Designing a minibinder against an EthD domain-containing protein

The target, an EthD domain-containing protein from leotiomyceta, has this sequence: MSSPGQALLKRNATYTREQFSAHWLKHGAKVTPWALENGVTYYAQIHNPRMGPGAMLPSDLHIAEWDGAAEMTFERGPDFKSTAKSDDYYQKVILPDERAFLICEALQHLRWVDPETMVGDKVVIIQGGRAMIDCEEDMKIWNDWPAK

The starting design, a 92-residue minibinder, has this one: MSTYSLRRYRGKSGLNLSVFSYEEAISVIVQELPDGRVRVIIMRGYTGLGKKSKILPPNLSDKEALEEALKEVSDDFPEEKEALRQAIKYLD

Modelled complex:
């Protein structure tokens, strides 16, 4: 199994780095029930990221512009079909939260990089297909979400 | 109308194309696997966690893989189909 991939994140300009990190940790709990149901087996948040040993970035990336690195592994990943429940939860719970703390143009700045490119203050959210943080309230909201 | 921007890059996992729609919060990514197969990824949102993917049969070009993925996406997600069409158009 190769090392988990990383996705770079950039904060909403109205947030300090500290505010971004605090919000992102809470987002981790909010997303966990959805992520587990959608095949995420490992998810870690790398806060205050810096270049890992021997890492190389594409020439158009400057590390100082990035506020976090999401590190994740999927069991095979979900196929192109998703449930109406899964998509509805994402659109109504997760996406609005992401738009609050991430830059609005962040999808142009969401960058996949090779494994081990970024290091930093790592918080493990999901490991071995299990939650590693307290998300009991979020799990109740997910479990009670109306099925379609 | 959605606005798309296109980005192409190659990492250790062989990523070839990335198409992004800001208005729909959708990316399409083509990833070449070490064994030569192509994975098509549709990603929703801003953190990478909204990822759907499929590994297509061997011996497909990037464009052929996207065309095959387009057949697989439900009509319930027209924004995902449109993102795939834009990625295909980029390769024309």
């Amino acid at each position: 199994m190769s090392s988990p991939g990383q996705a770079l994140l950039k904060r909403n300009a109205t947030y300090t780095r500290e505010q971004f990190s605090a919000h992102w940790l809470k987002h981790g709990a909010k997303v966990t029930p959805w992520a587990l149901e959608n095949g995420v087996t490992y998810y870690a948040q790398i806060h205050n990221p810096r270049m890992g040993p021997g890492a190389m970035l594409p020439s158009d990336l400057h590390i100082a512009e990035w506020d976090g690195a999401a590190e994740m592994t999927f069991e095979r990943g979900p196929d192109f079909k998703s449930t109406a429940k899964s998509d509805d939860y994402y659109q109504k719970v997760i996406l609005p939260d992401e738009r609050a703390f991430l830059i609005c143009e962040a999808l142009q700045h969401l960058r996949w990089v090779d494994p081990e490119t970024m290091v930093g203050d790592k918080v493990v959210i999901i490991q071995g297909g299990r939650a590693m943080i307290d998300c009991e309230e979020d799990m109740k909201i997910w479990n009670d979400w109306p099925a379609k | 109308m959605s606005t798309y921007s296109l980005r192409r890059y190659r990492g250790k996992s062989g990523l070839n194309l990335s198409v992004f729609s800001y208005e729909e919060a959708i990316s399409v990514i083509v990833q070449e696997l070490p064994d030569g197969r192509v994975r098509v990824i549709i990603m929703r949102g801003y953190t990478g966690l909204g990822k759907k993917s499929k590994i297509l049969p061997p011996n497909l070009s990037d464009k052929e893989a996207l065309e095959e993925a387009l057949k697989e996406v439900s009509d319930d997600f027209p924004e995902e189909k449109e993102a795939l069409r834009q990625a295909i158009k980029y390769l024309d």

The site mixes greasy and charged surfaces. The binder's strands rest against target F80, L107, Q108, L110 and W112, while a loop carrying binder Y46, T47 and L49 reaches target V31, L95, E98 and R99. All structures and binding outcomes here are predictions, with no measured affinities behind them. Each candidate is made from the working design, the best so far, and compared with it.

The first candidate, I26K, is predicted to bind less well than the working design. Binder I26, in the third strand, has no steady contact with the target, and the lysine variant cannot be placed reliably. Contacts do not explain the loss, though a charge here might disturb the binder's own fold.

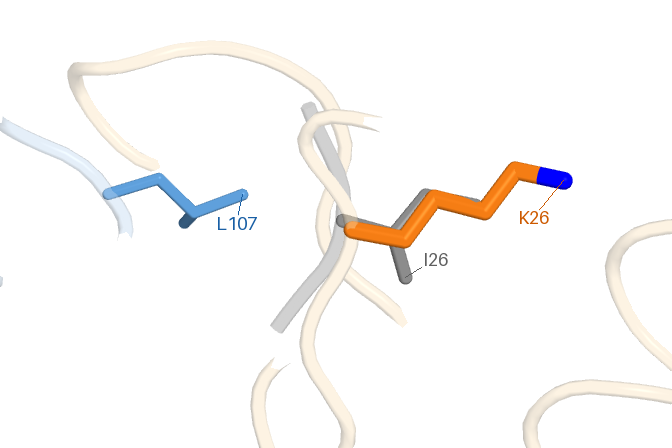
I26K near target L107, with the old side chain gray, the new one orange and the target's residues blue. Each close-up shows one of several predicted models, with close polar atoms joined by dashes; the description keeps to bonds found in a majority of the models.

I42K/L49P/S53D/F77V is predicted to weaken binding. Binder I42 originally lies against target F80, L49 against target V31, Y43 and M72, and F77 against target D87, while S53 hardly reaches the target. The variant has no dependable pose. Lost hydrophobic packing is a plausible cause, but no single mutation can be blamed.

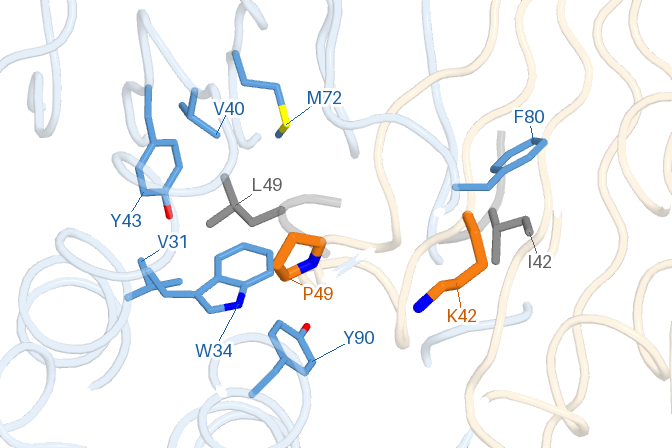
L49P and I42K, overlaid on the earlier pose, with target V31, Y43, M72 and F80.

Modelled next, Y22F/G45N/Y46L/T47H looks like a wash. Binder F22 keeps the contact with target C104, and N45 gains packing and a backbone hydrogen bond with target Y90. Binder L46 gives up the tyrosine's contacts with target L95, R99, L102 and L107, but both it and H47 still hydrogen-bond to target E98. Gains may offset losses, and the working design stays.

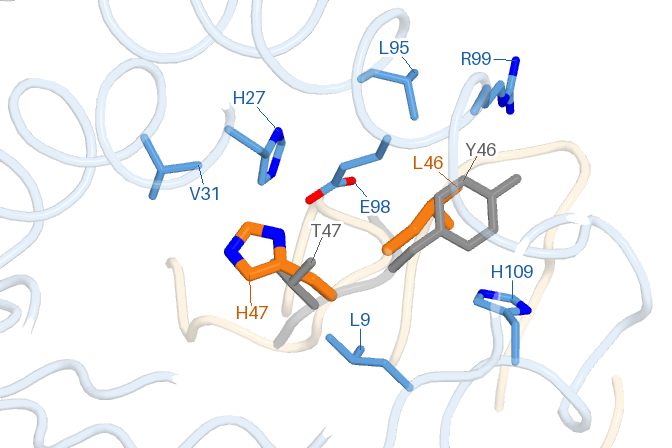
Y46L and T47H with target L9, L95, E98 and R99.

A25E seems not to matter for predicted binding. The glutamate, in the third strand, keeps alanine's contact with target L95, reaches target L107 and forms a salt bridge with target R99. However, binder Y46 loses its hydrogen bond to that arginine, and binder R44 its salt bridge to target D87. The new ion pair may simply replace older interactions.

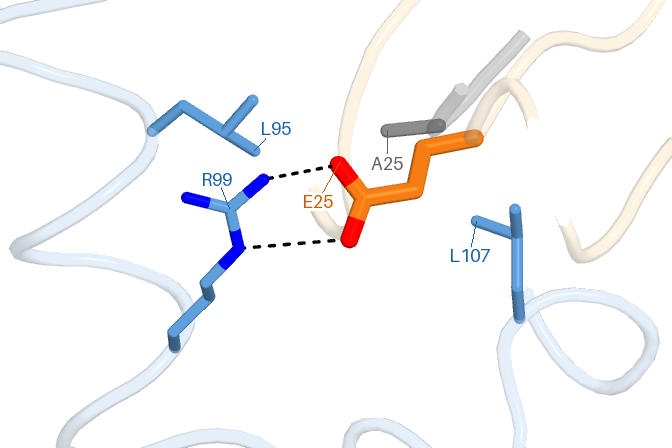
A25E with target L95, R99 and L107.

Computed binding strength for L49S is about level with the working design. In this binder loop, serine keeps the contact with target V31, loses target Y43 and M72, and hydrogen-bonds to target E98. A polar bond apparently can make up for some of leucine's packing.

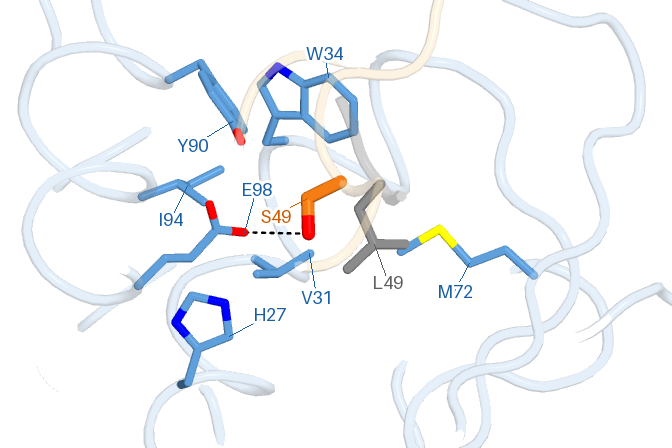
L49S with target V31, M72 and E98.

One would expect K12R to bind about as tightly as the working design. Binder K12, in a loop, touches target D114 and hydrogen-bonds to it through the backbone. Arginine trades that bond for a salt bridge, with no evident net gain.

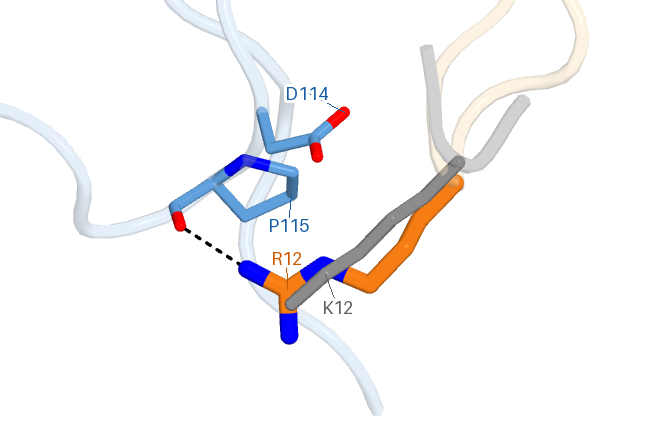
K12R with target D114 and P115.

Set against the working design, G11E is indistinguishable in predicted binding. Binder G11, in the first strand, only grazes target D114. Glutamate could bring like charges together, but the variant's pose is uncertain, so the tie says little about this chemistry.

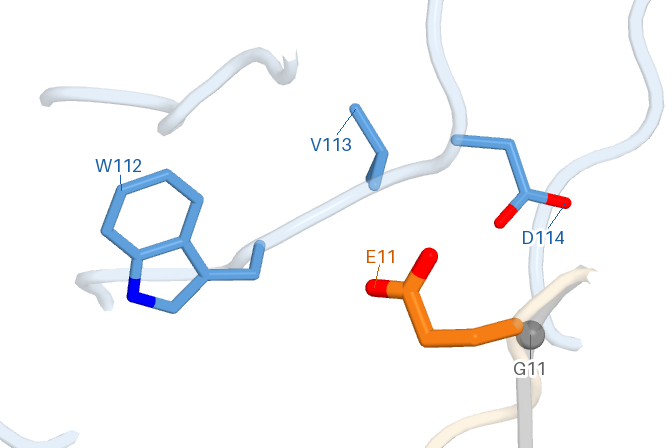
G11E, overlaid on the earlier pose, with target W112, V113 and D114.

G11M/Y22D/I26M/K51G is predicted to strengthen binding, and all four mutations enter the working design. The pose shifts. Binder M11 lays a hydrophobic side chain on target W112 and V113, where glycine offers none. Binder D22 leaves target C104 for E105 and A106, hydrogen-bonding to the A106 backbone and, through a backbone bond, to target R99. Binder M26 still has no steady contact, and G51 gives up lysine's packing on target F74. Positions 11 and 22 offer the readiest explanation, but neither is isolated here.

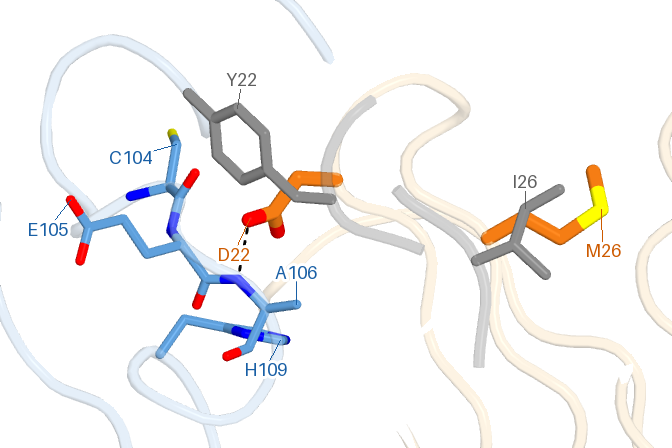
Y22D and I26M with target C104, E105 and A106.

In the model, Y9L/I29E/L49E/K54R looks like a major downgrade. Beforehand, binder Y9 and I29 sit on target W112, L49 on target V31 and Y43, and K54 on target F80. Afterwards no reliable pose emerges. Carboxylates probably suit these greasy surfaces poorly, although the four effects cannot be separated.

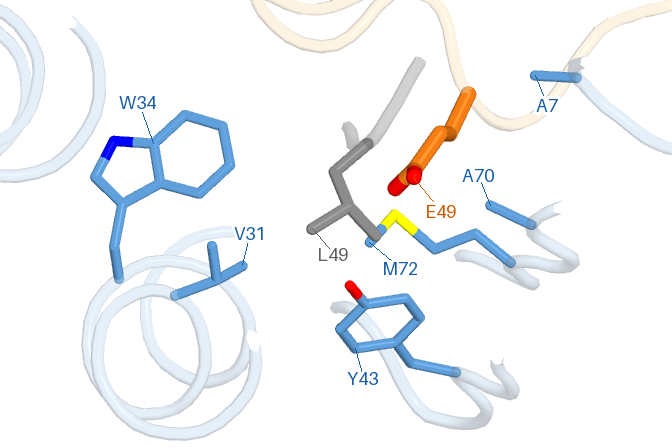
L49E with target V31, W34, Y43 and M72.

S18Q seems to help predicted binding greatly, and it is carried forward. In the second strand, serine only brushes target W112, and glutamine only brushes target L107, L110 and R111, so its own contacts do not explain the gain. The pose shifts again, however: binder R7 now forms a salt bridge with target D60 and hydrogen-bonds to the backbone of target Q108, while binder M11 leaves target W112. The benefit may come from reseating the binder.

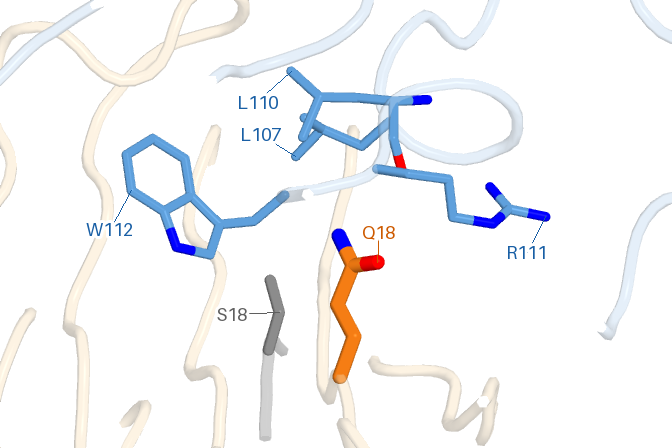
S18Q with target L107, L110, R111 and W112.

Computed binding strength for Y9R/R10N/D22N/K52E is far lower than for the working design. Binder Y9 normally nestles among target P58, D60, R111 and W112, and binder R10 pairs backbone to backbone with target S59. Binder D22 by now forms a salt bridge with target R99, while K52 makes only glancing contact. The variant cannot be placed with confidence. An arginine beside target R111 and the loss of the binder's charge at 22 are both plausible contributors.

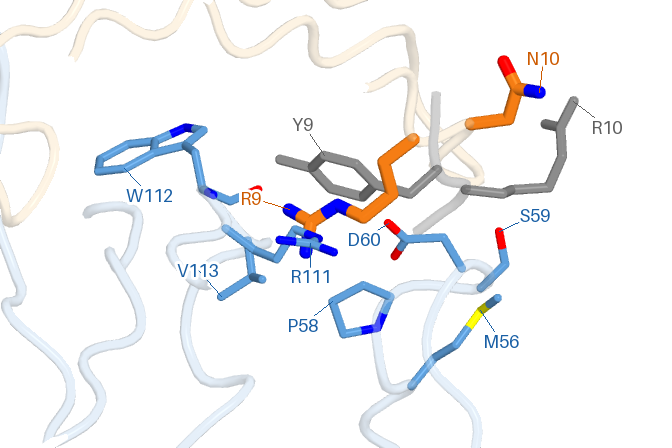
Y9R and R10N, overlaid on the earlier pose, with target P58, S59, D60, R111 and W112.

One would expect S21Y/Q31L/R44W/G45E to bind much more weakly than the working design. Binder S21 and Q31 are marginal to the interface, but R44 forms a salt bridge with target D87, and both R44 and G45 make backbone hydrogen bonds with target Y90. The variant's pose is unresolved. Tryptophan cannot supply the ion pair, and glutamate may be unwelcome near target E98, though neither is tested alone.

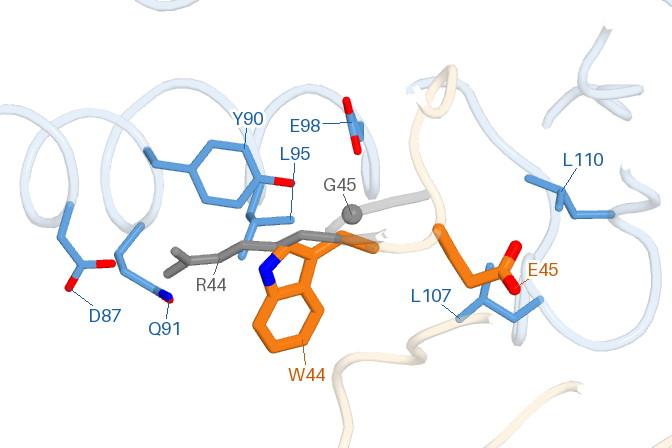
G45E and R44W, overlaid on the earlier pose, with target D87, Y90 and E98.

Compared with the working design, N16Y is about equal in predicted binding. In the second strand, asparagine hydrogen-bonds to the backbone of target W112. Tyrosine instead lies on target W112 and V113 and hydrogen-bonds to target D114, while binder R10 loses its packing on target M56. The exchange appears even, and N16 stays.

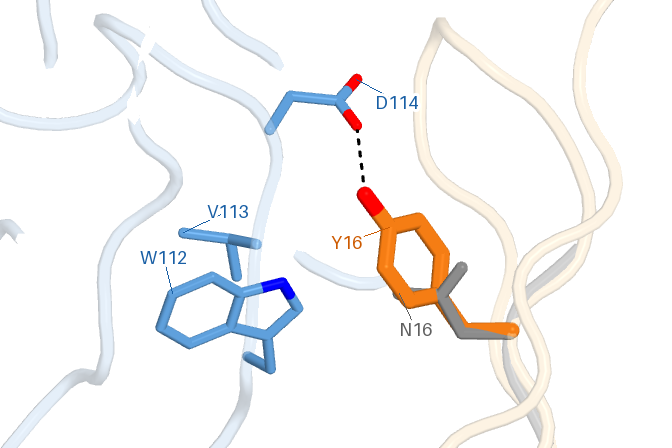
N16Y with target W112, V113 and D114.

R7G/M26E/S27H/G45Y is predicted to weaken binding sharply. Binder G7 loses arginine's salt bridge to target D60 and its hydrogen bonds to the backbone of target L107 and Q108. Binder Y45 loses the backbone bond to target Y90, and E26 makes no steady contact. Binder H27 gains packing on target A106 and L110, but the pose shifts and binder Y9 loses its bond to target W112. The lost polar anchors probably outweigh the new packing.

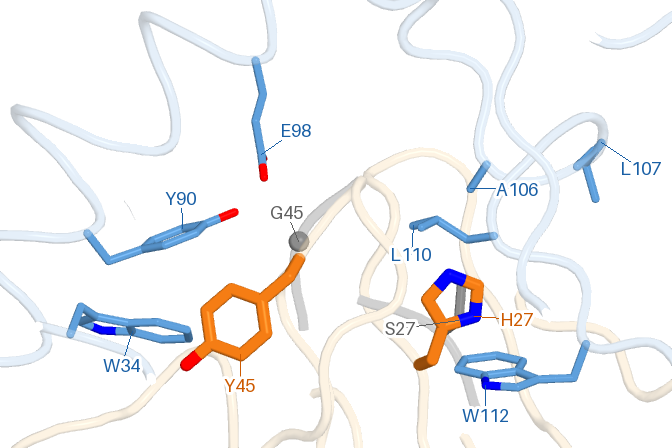
G45Y and S27H with target Y90, A106, L107 and L110.

When modelled, F20I looks like a large step down. Phenylalanine, in the second strand, covers target L107 and Q108, whereas isoleucine reaches only L107. Binder I41 and M43 also lose target F74, despite new packing elsewhere on target F80 and M72. Hydrophobicity alone seems insufficient, and the broad, flat ring may help seat the binder's sheet.

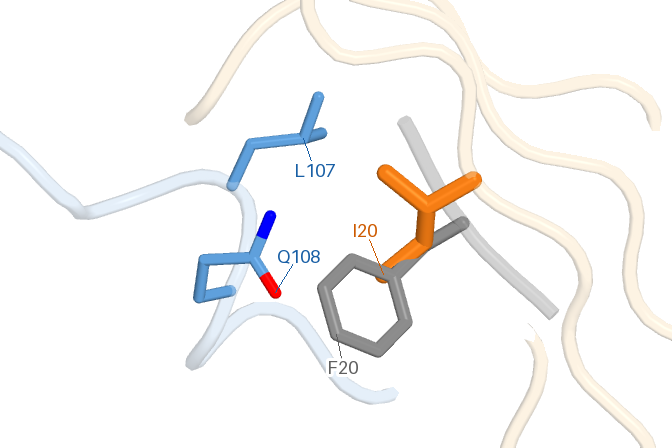
F20I with target L107 and Q108.

D22T seems to hurt predicted binding. Aspartate in this binder loop pairs with target R99 and hydrogen-bonds to the backbone of target A106 and L107. Threonine, uncharged and branched, keeps none of these bonds, and binder R7 also loses its salt bridge to target D60. This suggests that the carboxylate helps hold the present pose.

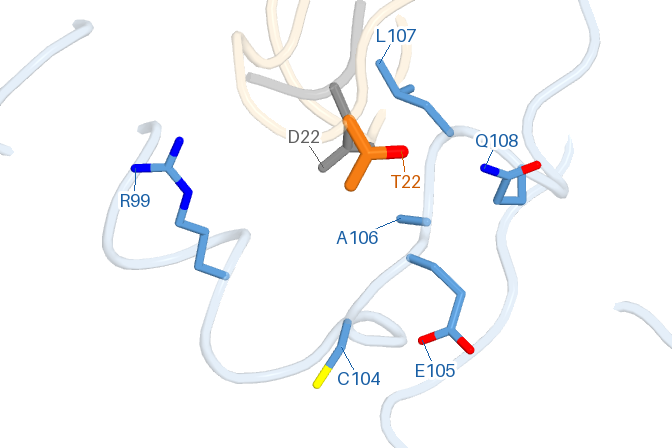
D22T with target R99, A106 and L107.

The best design overall carries G11M/S18Q/Y22D/I26M/K51G. It has a confidently modelled interface and is predicted to bind far better than the start. Its sequence is: MSTYSLRRYRMKSGLNLQVFSDEEAMSVIVQELPDGRVRVIIMRGYTGLGGKSKILPPNLSDKEALEEALKEVSDDFPEEKEALRQAIKYLD

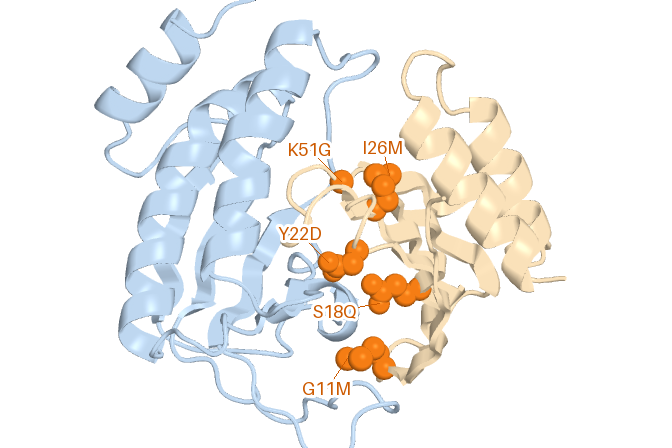
The whole final complex, with the target pale blue, the binder pale orange and the side chains that differ from the start as orange spheres.

For this target, the predictions favor an aromatic ring at binder position 20 over target L107 and Q108, aspartate at 22 between target R99 and backbone NH groups, and glutamine at 18, apparently for its effect on the pose. Single mutations support each of these. Less directly, they favor binder R7 and R44 opposite target D60 and D87, binder Y9 and M11 against target P58 and the W112–V113 stretch, and hydrophobic side chains at binder 29, 41 and 43 on target W112. The binder's 45–49 loop meets target Y90 and E98 and tolerates some variation. The predictions argue against isoleucine at binder 20, threonine at 22 and a charge at 26, and, more tentatively, against stripping out the anchoring arginines or putting carboxylates on the target's greasy patches.